The target was an HPr family phosphocarrier protein from Eubacteriales.

Target sequence: MIVKPITFPNHQPLNRTLAAQVVQTASRFDARVMIRRHQKVVNAKSMLGLLSLDADEQNEMFLVCDGADEEAASAAVLPFFEA

Starting minibinder sequence: SISRKKMRKLLRELAEEYPEEMKSLSKKLKTLEERVDFLEELAIKAIEAAKKGPKEYREYMNFLFGDVEEYKGIKGFFKALKSLFEEIVKEELQ

The two are predicted to dock like this:
């Protein structure tokens, strides 16, 4: 399991276009790809999951990849979230 | 088939049941009617996918929801929304 701290690009919540790109990228991998914020965990392979992440929250976010190809998944998805 | 009026009524009821979850989907969805418009757009696309075939429907629903069991803290909302979309599509195809 890989866990990486992340932030929204430009401190803005994901728009539909960026969210779709994340879904397409994450969906290439067998690993579970999730984003955790405090008690909330959303599926990064889900358009609505990603859109539910609000930039106004003060809690840290983490990219969580868990599976056989977790390292490749993390490397591919992480660039969408680094400012 | 389902009427637009009935579909919007069902979506409105769900949006009223989960107001905080609806806010999290977009800060720009400030009014109940904007939230209903957003959900209706997605439901209509689910109907269109289902009319193309079961593979297209499954792919669209997976794109929207993923595996809802992987959610925490917001799982109830996504389960309810997915179930409502399934009902809407089933009624439309009748």
């Amino acid at each position: 399991m890989i866990v990486k701290p992340i932030t929204f690009p430009n401190h803005q919540p994901l728009n539909r276009t960026l969210a779709a790109q994340v879904v397409q990228t994450a969906s290439r991998f067998d690993a579970r790809v999730m984003i955790r914020r405090h008690q909330k965990v959303v599926n990064a392979k889900s358009m609505l999951g990603l859109l539910s992440l609000d930039a106004d929250e003060q809690n840290e976010m983490f990219l969580v990849c868990d599976g056989a190809d977790e390292e490749a998944a993390s490397a591919a998805v992480l660039p969408f979230f680094e400012a | 088939s389902i009427s637009r009026k009935k579909m919007r009524k069902l979506l409105r009821e769900l949006a009223e049941e989960y107001p905080e979850e609806m806010k999290s989907l977009s800060k720009k969805l400030k009014t109940l009617e904007e939230r209903v418009d957003f959900l209706e757009e997605l439901a209509i696309k689910a109907i269109e996918a289902a009319k193309k075939g079961p593979k297209e429907y499954r792919e669209y629903m997976n794109f929207l929801f993923g595996d809802v069991e992987e959610y925490k803290g917001i799982k109830g909302f996504f389960k309810a929304l997915k179930s409502l979309f399934e009902e809407i599509v089933k009624e439309e195809l009748q």

All structures and mutation effects described here came from computational prediction, and none was measured.

## Variant 1

The predicted effect of p.Ser24Phe was a large decrease in binding relative to the starting design, which served as the first template. Binder Ser24, in helix 2, had rested against target Ser52. With phenylalanine there, the complex could not be modelled reliably, which suggested that the site had too little room for an aromatic ring.

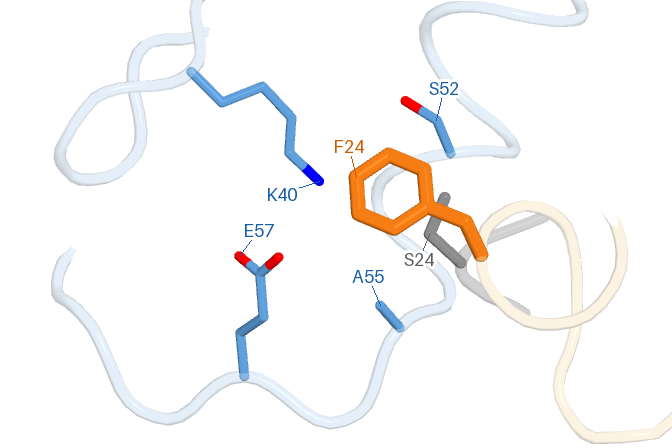
Close-up of p.Ser24Phe, with the old side chain in gray, the new one in orange and target Lys40, Ser52, Ala55 and Glu57 in blue. Only one of the repeated predictions is pictured each time, with dashes for its possible hydrogen bonds; only those that persist from model to model count as bonds in the text.

## Variant 2

Predicted affinity after p.Leu64Lys was sharply reduced. Binder Leu64, in helix 4, had hydrogen-bonded through its backbone to target Ser46 and Leu48 and had also packed against Leu48. The variant yielded no dependable docked structure. A charged amine was probably a poor substitute for leucine beside this hydrophobic part of the target.

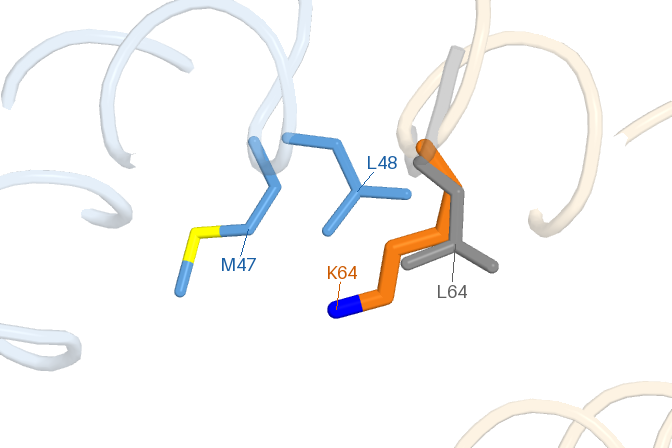
The p.Leu64Lys variant laid onto the template's pose, near target Met47 and Leu48.

## Variant 3

With p.Phe63Ala in place, the binder was predicted to fall far short of the template. Binder Phe63, in helix 4, had covered target Ala20, Val23 and Met47 and shared a main-chain hydrogen bond with Met47. The alanine variant could not be placed on the target with confidence. Alanine can make the same backbone bond, so the likely cause was loss of the ring that covered this nonpolar patch.

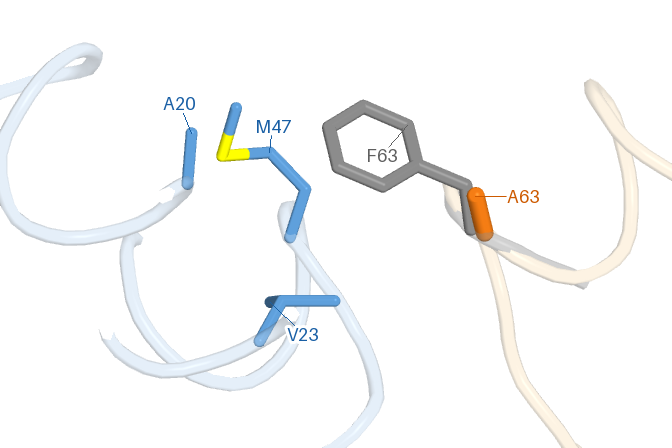
Close-up of p.Phe63Ala with target Ala20, Val23 and Met47.

## Variant 4

Once p.Lys72Glu was made, the binder was expected to grip the target more tightly than the template did. Both the old and new residues at this loop position lay against target Val41 and formed a main-chain hydrogen bond with it, while binder Phe38 lost contact with target Arg16. These contacts did not explain the gain. A negative charge may have suited the neighbourhood of target Lys40, although Glu72 formed no salt bridge. This variant became the template.

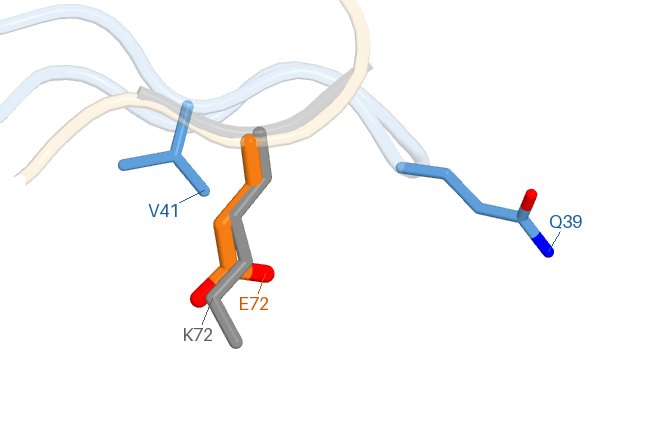
Close-up of p.Lys72Glu with target Gln39 and Val41.

## Variant 5

For p.Asn62Trp/p.Phe65Val/p.Glu70Gln/p.Ile74Tyr, the computed change in binding was a large decrease. In binder helix 4, Trp62 only grazed target Lys45, as asparagine had, and Val65 kept the backbone bond to target Ser46 but lost the packing against Leu48. In the following loop, Gln70 lacked the glutamate's hydrogen bond to target Asn43 and scarcely reached Arg32. Tyr74 hydrogen-bonded to target Lys40, which isoleucine had simply lain against, and also met Ser52.

Elsewhere, binder Phe38 regained target Arg16, but binder Asp67 and Tyr71 lost their links to target Asn43 and Gly49, respectively. The losses plausibly outweighed the gains, though no single mutation could be blamed.

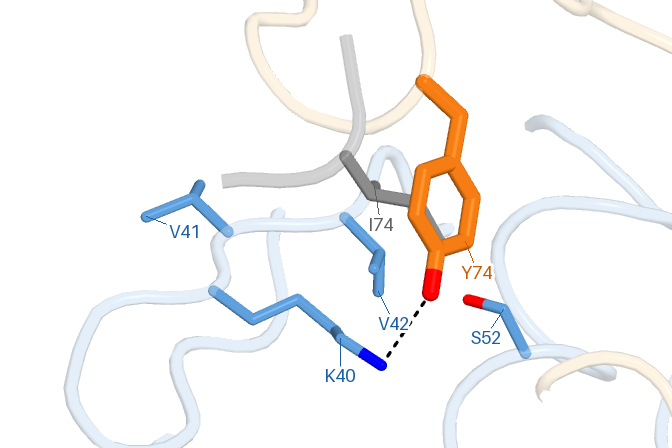
Close-up of p.Ile74Tyr with target Lys40, Val41, Val42 and Ser52.

## Variant 6

Modelled affinity after p.Leu64Phe was greatly reduced. Binder Phe64 preserved the leucine's backbone bonds to target Ser46, Met47 and Leu48, and extended its packing from Leu48 to Met47. However, binder Leu42 lost contact with target Leu48, and binder Asp67 lost its backbone bond to target Asn43. The larger ring may have disturbed the surrounding fit. Together with the lysine result, this suggested that both size and nonpolar character mattered at position 64.

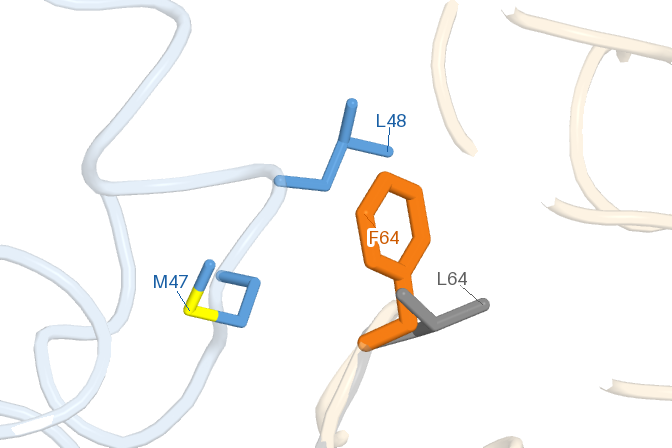
Close-up of p.Leu64Phe with target Met47 and Leu48.

## Variant 7

The binder carrying p.Lys27Tyr was predicted to outperform the template. Binder Lys27, in the loop after helix 2, had formed salt bridges with target Asp54 and Asp56, whereas tyrosine merely brushed target Asn15. Around it, binder Ser26 gained a main-chain hydrogen bond with target Leu51, Phe38 gained contact with target Arg16 and Leu51, and Leu25 drew away from target Leu48 and Leu51.

The benefit therefore seemed to come from a resettling of the loop and its neighbours. Exposed salt bridges often contribute little because water competes for the charges, which may have made these ones dispensable. This variant became the template.

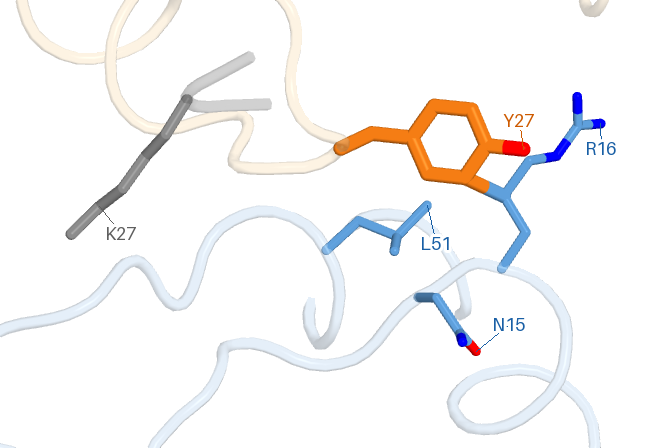
Close-up of p.Lys27Tyr, with the previous binder laid onto the new pose, showing target Asn15, Arg16 and Leu51.

## Variant 8

After p.Arg35Lys, the binder was expected to hold the target about as tightly as the template did. Neither residue at this helix 3 position made a consistent contact with the target, and the positive charge was conserved. Binder Leu25 recovered its contact with target Leu51 without evident benefit. The template was unchanged.

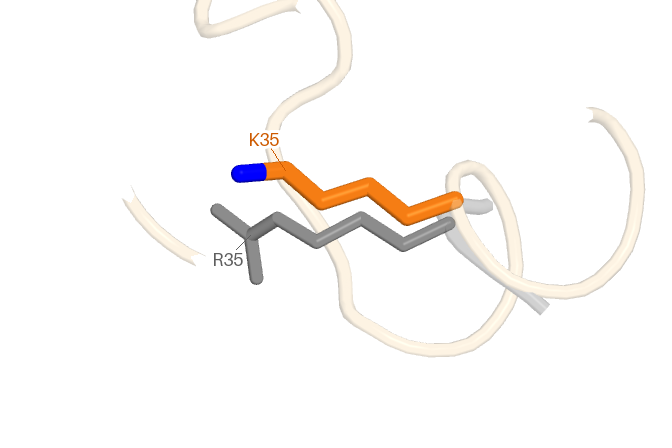
Close-up of p.Arg35Lys, with no target residue near enough to be drawn.

## Variant 9

The predicted result of p.Phe38Trp/p.Leu42Glu/p.Lys45Asp/p.Leu64Phe was a large decrease in binding. In binder helix 3, Trp38 kept contact with target Leu48 and Leu51 but not Arg16. Glu42 traded the leucine's packing against target Leu48 for a salt bridge with Arg16, and Asp45 removed a positive charge near that arginine while hardly contacting it. Binder Phe64 kept its backbone bonds and lay against target Met47 and Leu48. Binder Leu81 also reached Leu48, while Glu70 left target Arg32.

Better charge pairing around Arg16 was thus not enough in this combination. Its own effect remained unclear, because p.Leu64Phe had already been strongly unfavourable alone.

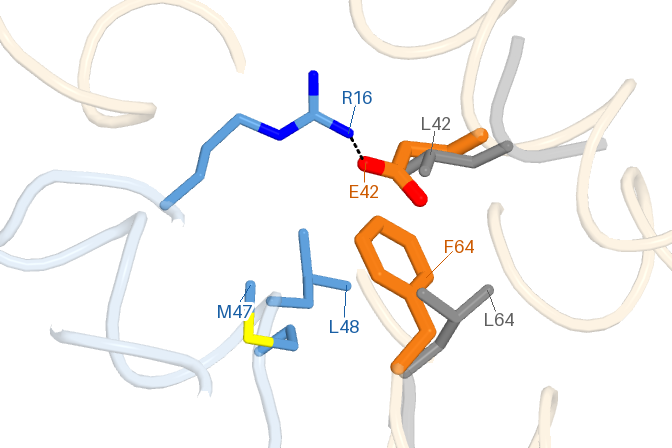
Close-up of p.Leu64Phe and p.Leu42Glu with target Arg16, Met47 and Leu48.

## Variant 10

Computed affinity after p.Ser26Ile was much reduced. Binder Ser26 had tied its loop to target Leu51 through a main-chain hydrogen bond, but isoleucine made no lasting contact, and the binder shifted on the target. Binder Phe38 lost target Leu51, Glu41 lost its salt bridge to Arg16, and Phe65 lost its backbone bond to Ser46. New contacts from binder Tyr27 to target Asp54 and from binder Asp67 to target Asn43 did not compensate. The bulky, β-branched side chain may have disfavoured the loop shape needed to reach Leu51.

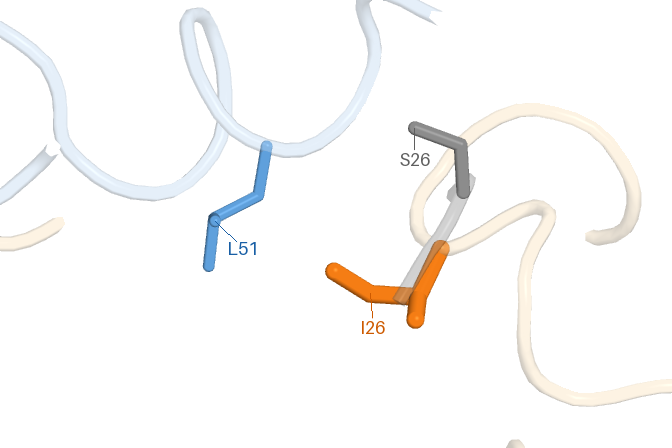
Close-up of p.Ser26Ile, with the template laid onto the new pose, showing target Leu51.

## Variant 11

With p.Arg35Lys/p.Ile44Asn/p.Tyr71Asn/p.Ser83Ala in place, the binder was predicted to surpass the template. Binder positions 35 and 44 in helix 3 and 83 in helix 5 had no persistent target contact before or after. In the loop, binder Tyr71 had lain across target Val42, Asn43 and Gly49 and hydrogen-bonded to Ser46 and the Gly49 backbone. Asn71 instead bonded to the backbone of target Asn43.

Binder Ser24 gained a hydrogen bond to target Lys40, and Glu70 settled against target Asn43, while binder Phe38 and Phe78 lost contact with target Leu48 and Ser52, respectively. A smaller polar residue at 71 may have let the loop sit better along the target's strand, but indirect effects of the other mutations could not be excluded. All four were carried forward in the new template.

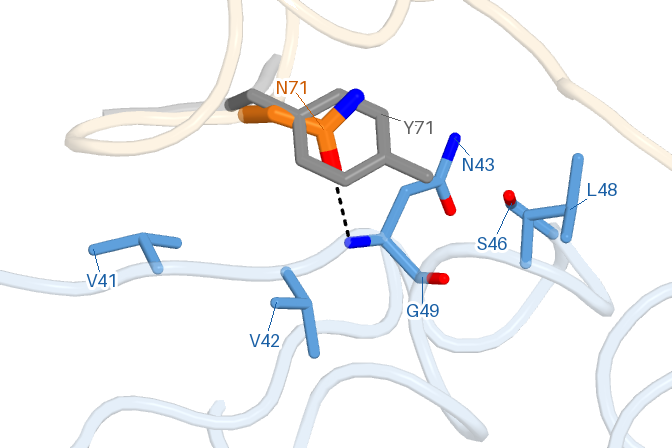
Close-up of p.Tyr71Asn with target Val41, Val42, Asn43, Ser46, Leu48 and Gly49.

## Variant 12

Once p.Ser24Lys was made, the binder was expected to grip far more loosely than the template. Binder Ser24 had hydrogen-bonded to target Lys40 and the Ser52 backbone and had touched Asp54. Lysine lost these interactions and brought a positive charge close to Lys40, while binder Leu42 lost target Leu48. Repulsion probably contributed, but the earlier result with uncharged phenylalanine pointed to a size limit as well.

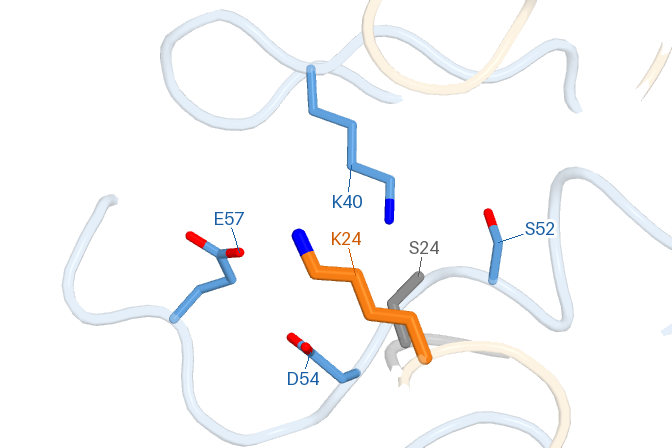
Close-up of p.Ser24Lys with target Lys40, Ser52, Asp54 and Glu57.

## Variant 13

The modelled change in binding for p.Asn62Gln/p.Phe63Leu/p.Leu64Ala/p.Phe65Trp was a steep decrease. In the template, binder Asn62 had only skimmed target Lys45, but residues 63–65 had bonded through their backbone to target Ser46, Met47 and Leu48 and covered the adjoining nonpolar surface. No reliable complex was obtained for the variant. Shrinking residues 63 and 64 while enlarging 65 probably spoiled the fit of helix 4, although the individual effects could not be separated.

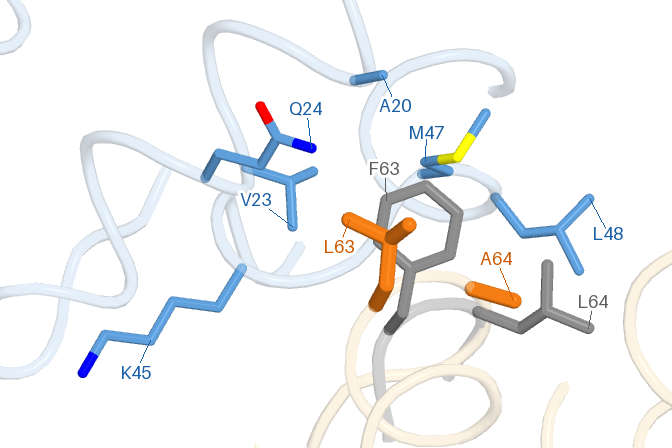
Close-up of p.Phe63Leu and p.Leu64Ala with target Ala20, Val23, Gln24, Lys45, Met47 and Leu48.

## Variant 14

Predicted affinity after p.Lys28Leu/p.Gly66Leu/p.Glu70Asp/p.Ile74Lys was greatly reduced. Three of these binder loop positions had been at the fringe of the interface and now made firmer contact: Leu28 with target Pro13 and Asn15, Leu66 with target Lys45 and, through a backbone bond, Asn43, and Lys74 with target Ser52. Binder Tyr27 also gained target Ser52 and Leu53.

In contrast, the shorter Asp70 lost the glutamate's contacts with target Arg32 and Asn43 and only approached Val41. The bonds from binder Ser24 to target Lys40 and from Ser26 to Leu51 disappeared, as did the contact of binder Leu42 with target Leu48. The added peripheral packing apparently did not offset these losses.

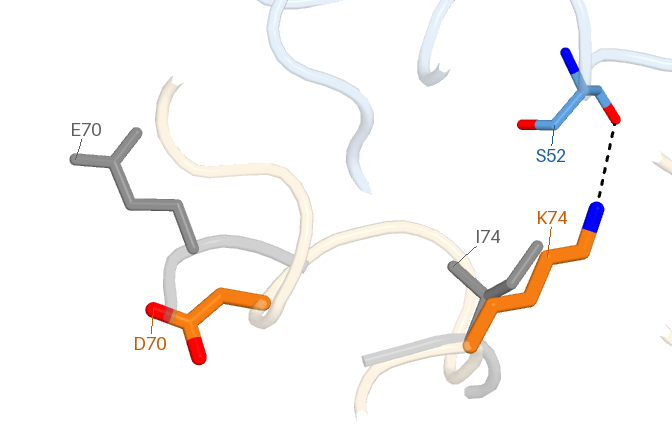
Close-up of p.Glu70Asp and p.Ile74Lys, with the template laid onto the new pose, showing target Ser52.

## Variant 15

The binder carrying p.Leu25Phe/p.Leu64Ile/p.Asn71Phe/p.Ile74Asp was predicted to underperform the template. Binder Phe25 rested on target Leu48, which leucine had only grazed, and Ile64 kept the backbone bonds while adding Leu48 to its contact with Met47. Binder Phe71 exchanged the hydrogen bond to target Asn43 for packing across Val42, Asn43, Ser46 and Gly49. Binder Asp74 formed a salt bridge with target Lys40, which isoleucine could not do.

Binder Phe38 also gained target Leu48, but binder Ser24, Ser26 and Leu42 again lost their links to target Lys40, Leu51 and Leu48, respectively. The new side chains may have displaced more useful interactions than they supplied.

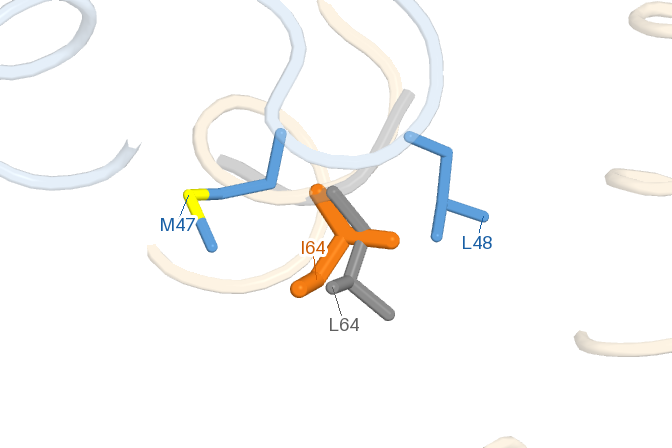
Close-up of p.Leu64Ile with target Met47 and Leu48.

## Variant 16

After p.Leu25Phe/p.Phe38Gln/p.Leu64Phe/p.Asn71Leu, the binder was expected to hold the target much more loosely than the template did. The complex could not be modelled with confidence, so new contacts were unknown. Binder Leu25 had been marginal, but the mutations also removed the Phe38 ring from target Arg16 and Leu51 and the Asn71 side chain that had bonded to target Asn43. They further included p.Leu64Phe, unfavourable alone, so several causes were plausible.

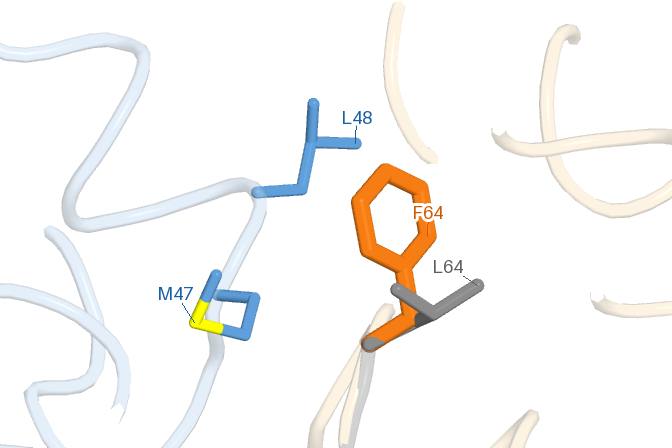
Close-up of p.Leu64Phe with target Met47 and Leu48.

## Final design

The best design was variant 11, which differed from the start by p.Lys27Tyr/p.Arg35Lys/p.Ile44Asn/p.Tyr71Asn/p.Lys72Glu/p.Ser83Ala. It was predicted to bind far better than the starting design, and its interface was modelled with confidence. In that model, binder Tyr27 lay against target Pro13 and Asp54.

Final sequence: SISRKKMRKLLRELAEEYPEEMKSLSYKLKTLEEKVDFLEELANKAIEAAKKGPKEYREYMNFLFGDVEENEGIKGFFKALKALFEEIVKEELQ

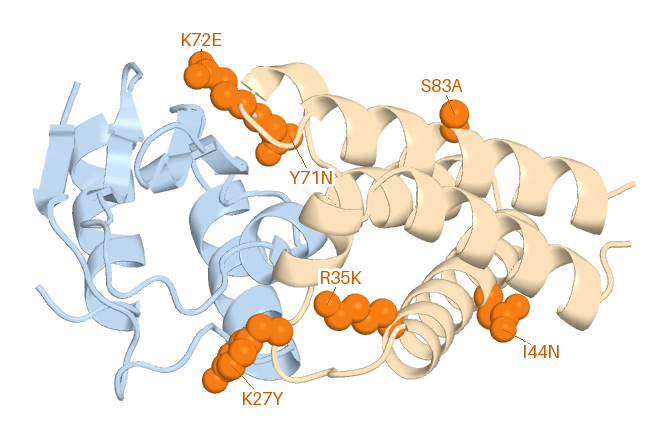
The whole final complex, with the target in pale blue, the binder in pale orange and the side chains that differ from the start as orange spheres.

## What the predictions favoured

The predictions favoured a binder whose residues 63–65 hydrogen-bonded through their backbone to target Ser46, Met47 and Leu48. The preferred side chains were phenylalanine at 63, over target Ala20, Val23 and Met47, and leucine at 64. Binder Phe38, Leu42, Phe65 and Phe78 completed the nonpolar cover of target Leu48 and Leu51, and binder Glu41 paired with target Arg16, although these residues were not tested singly.

At the edges, the predictions favoured small serines at binder positions 24 and 26, bonding to target Lys40, Ser52 and Leu51, and tyrosine over lysine at 27. Along the target strand from Val41 to Asn43, they favoured glutamate over lysine at binder position 72, with Glu70 and Asn71 as polar partners supported only by combined mutations.

The changes to avoid were bulky residues at binder positions 24 and 26, removal of the ring at 63, and lysine or phenylalanine at 64. New salt bridges or extra packing did not raise predicted affinity in variants that also gave up established contacts near target Leu48 and Leu51.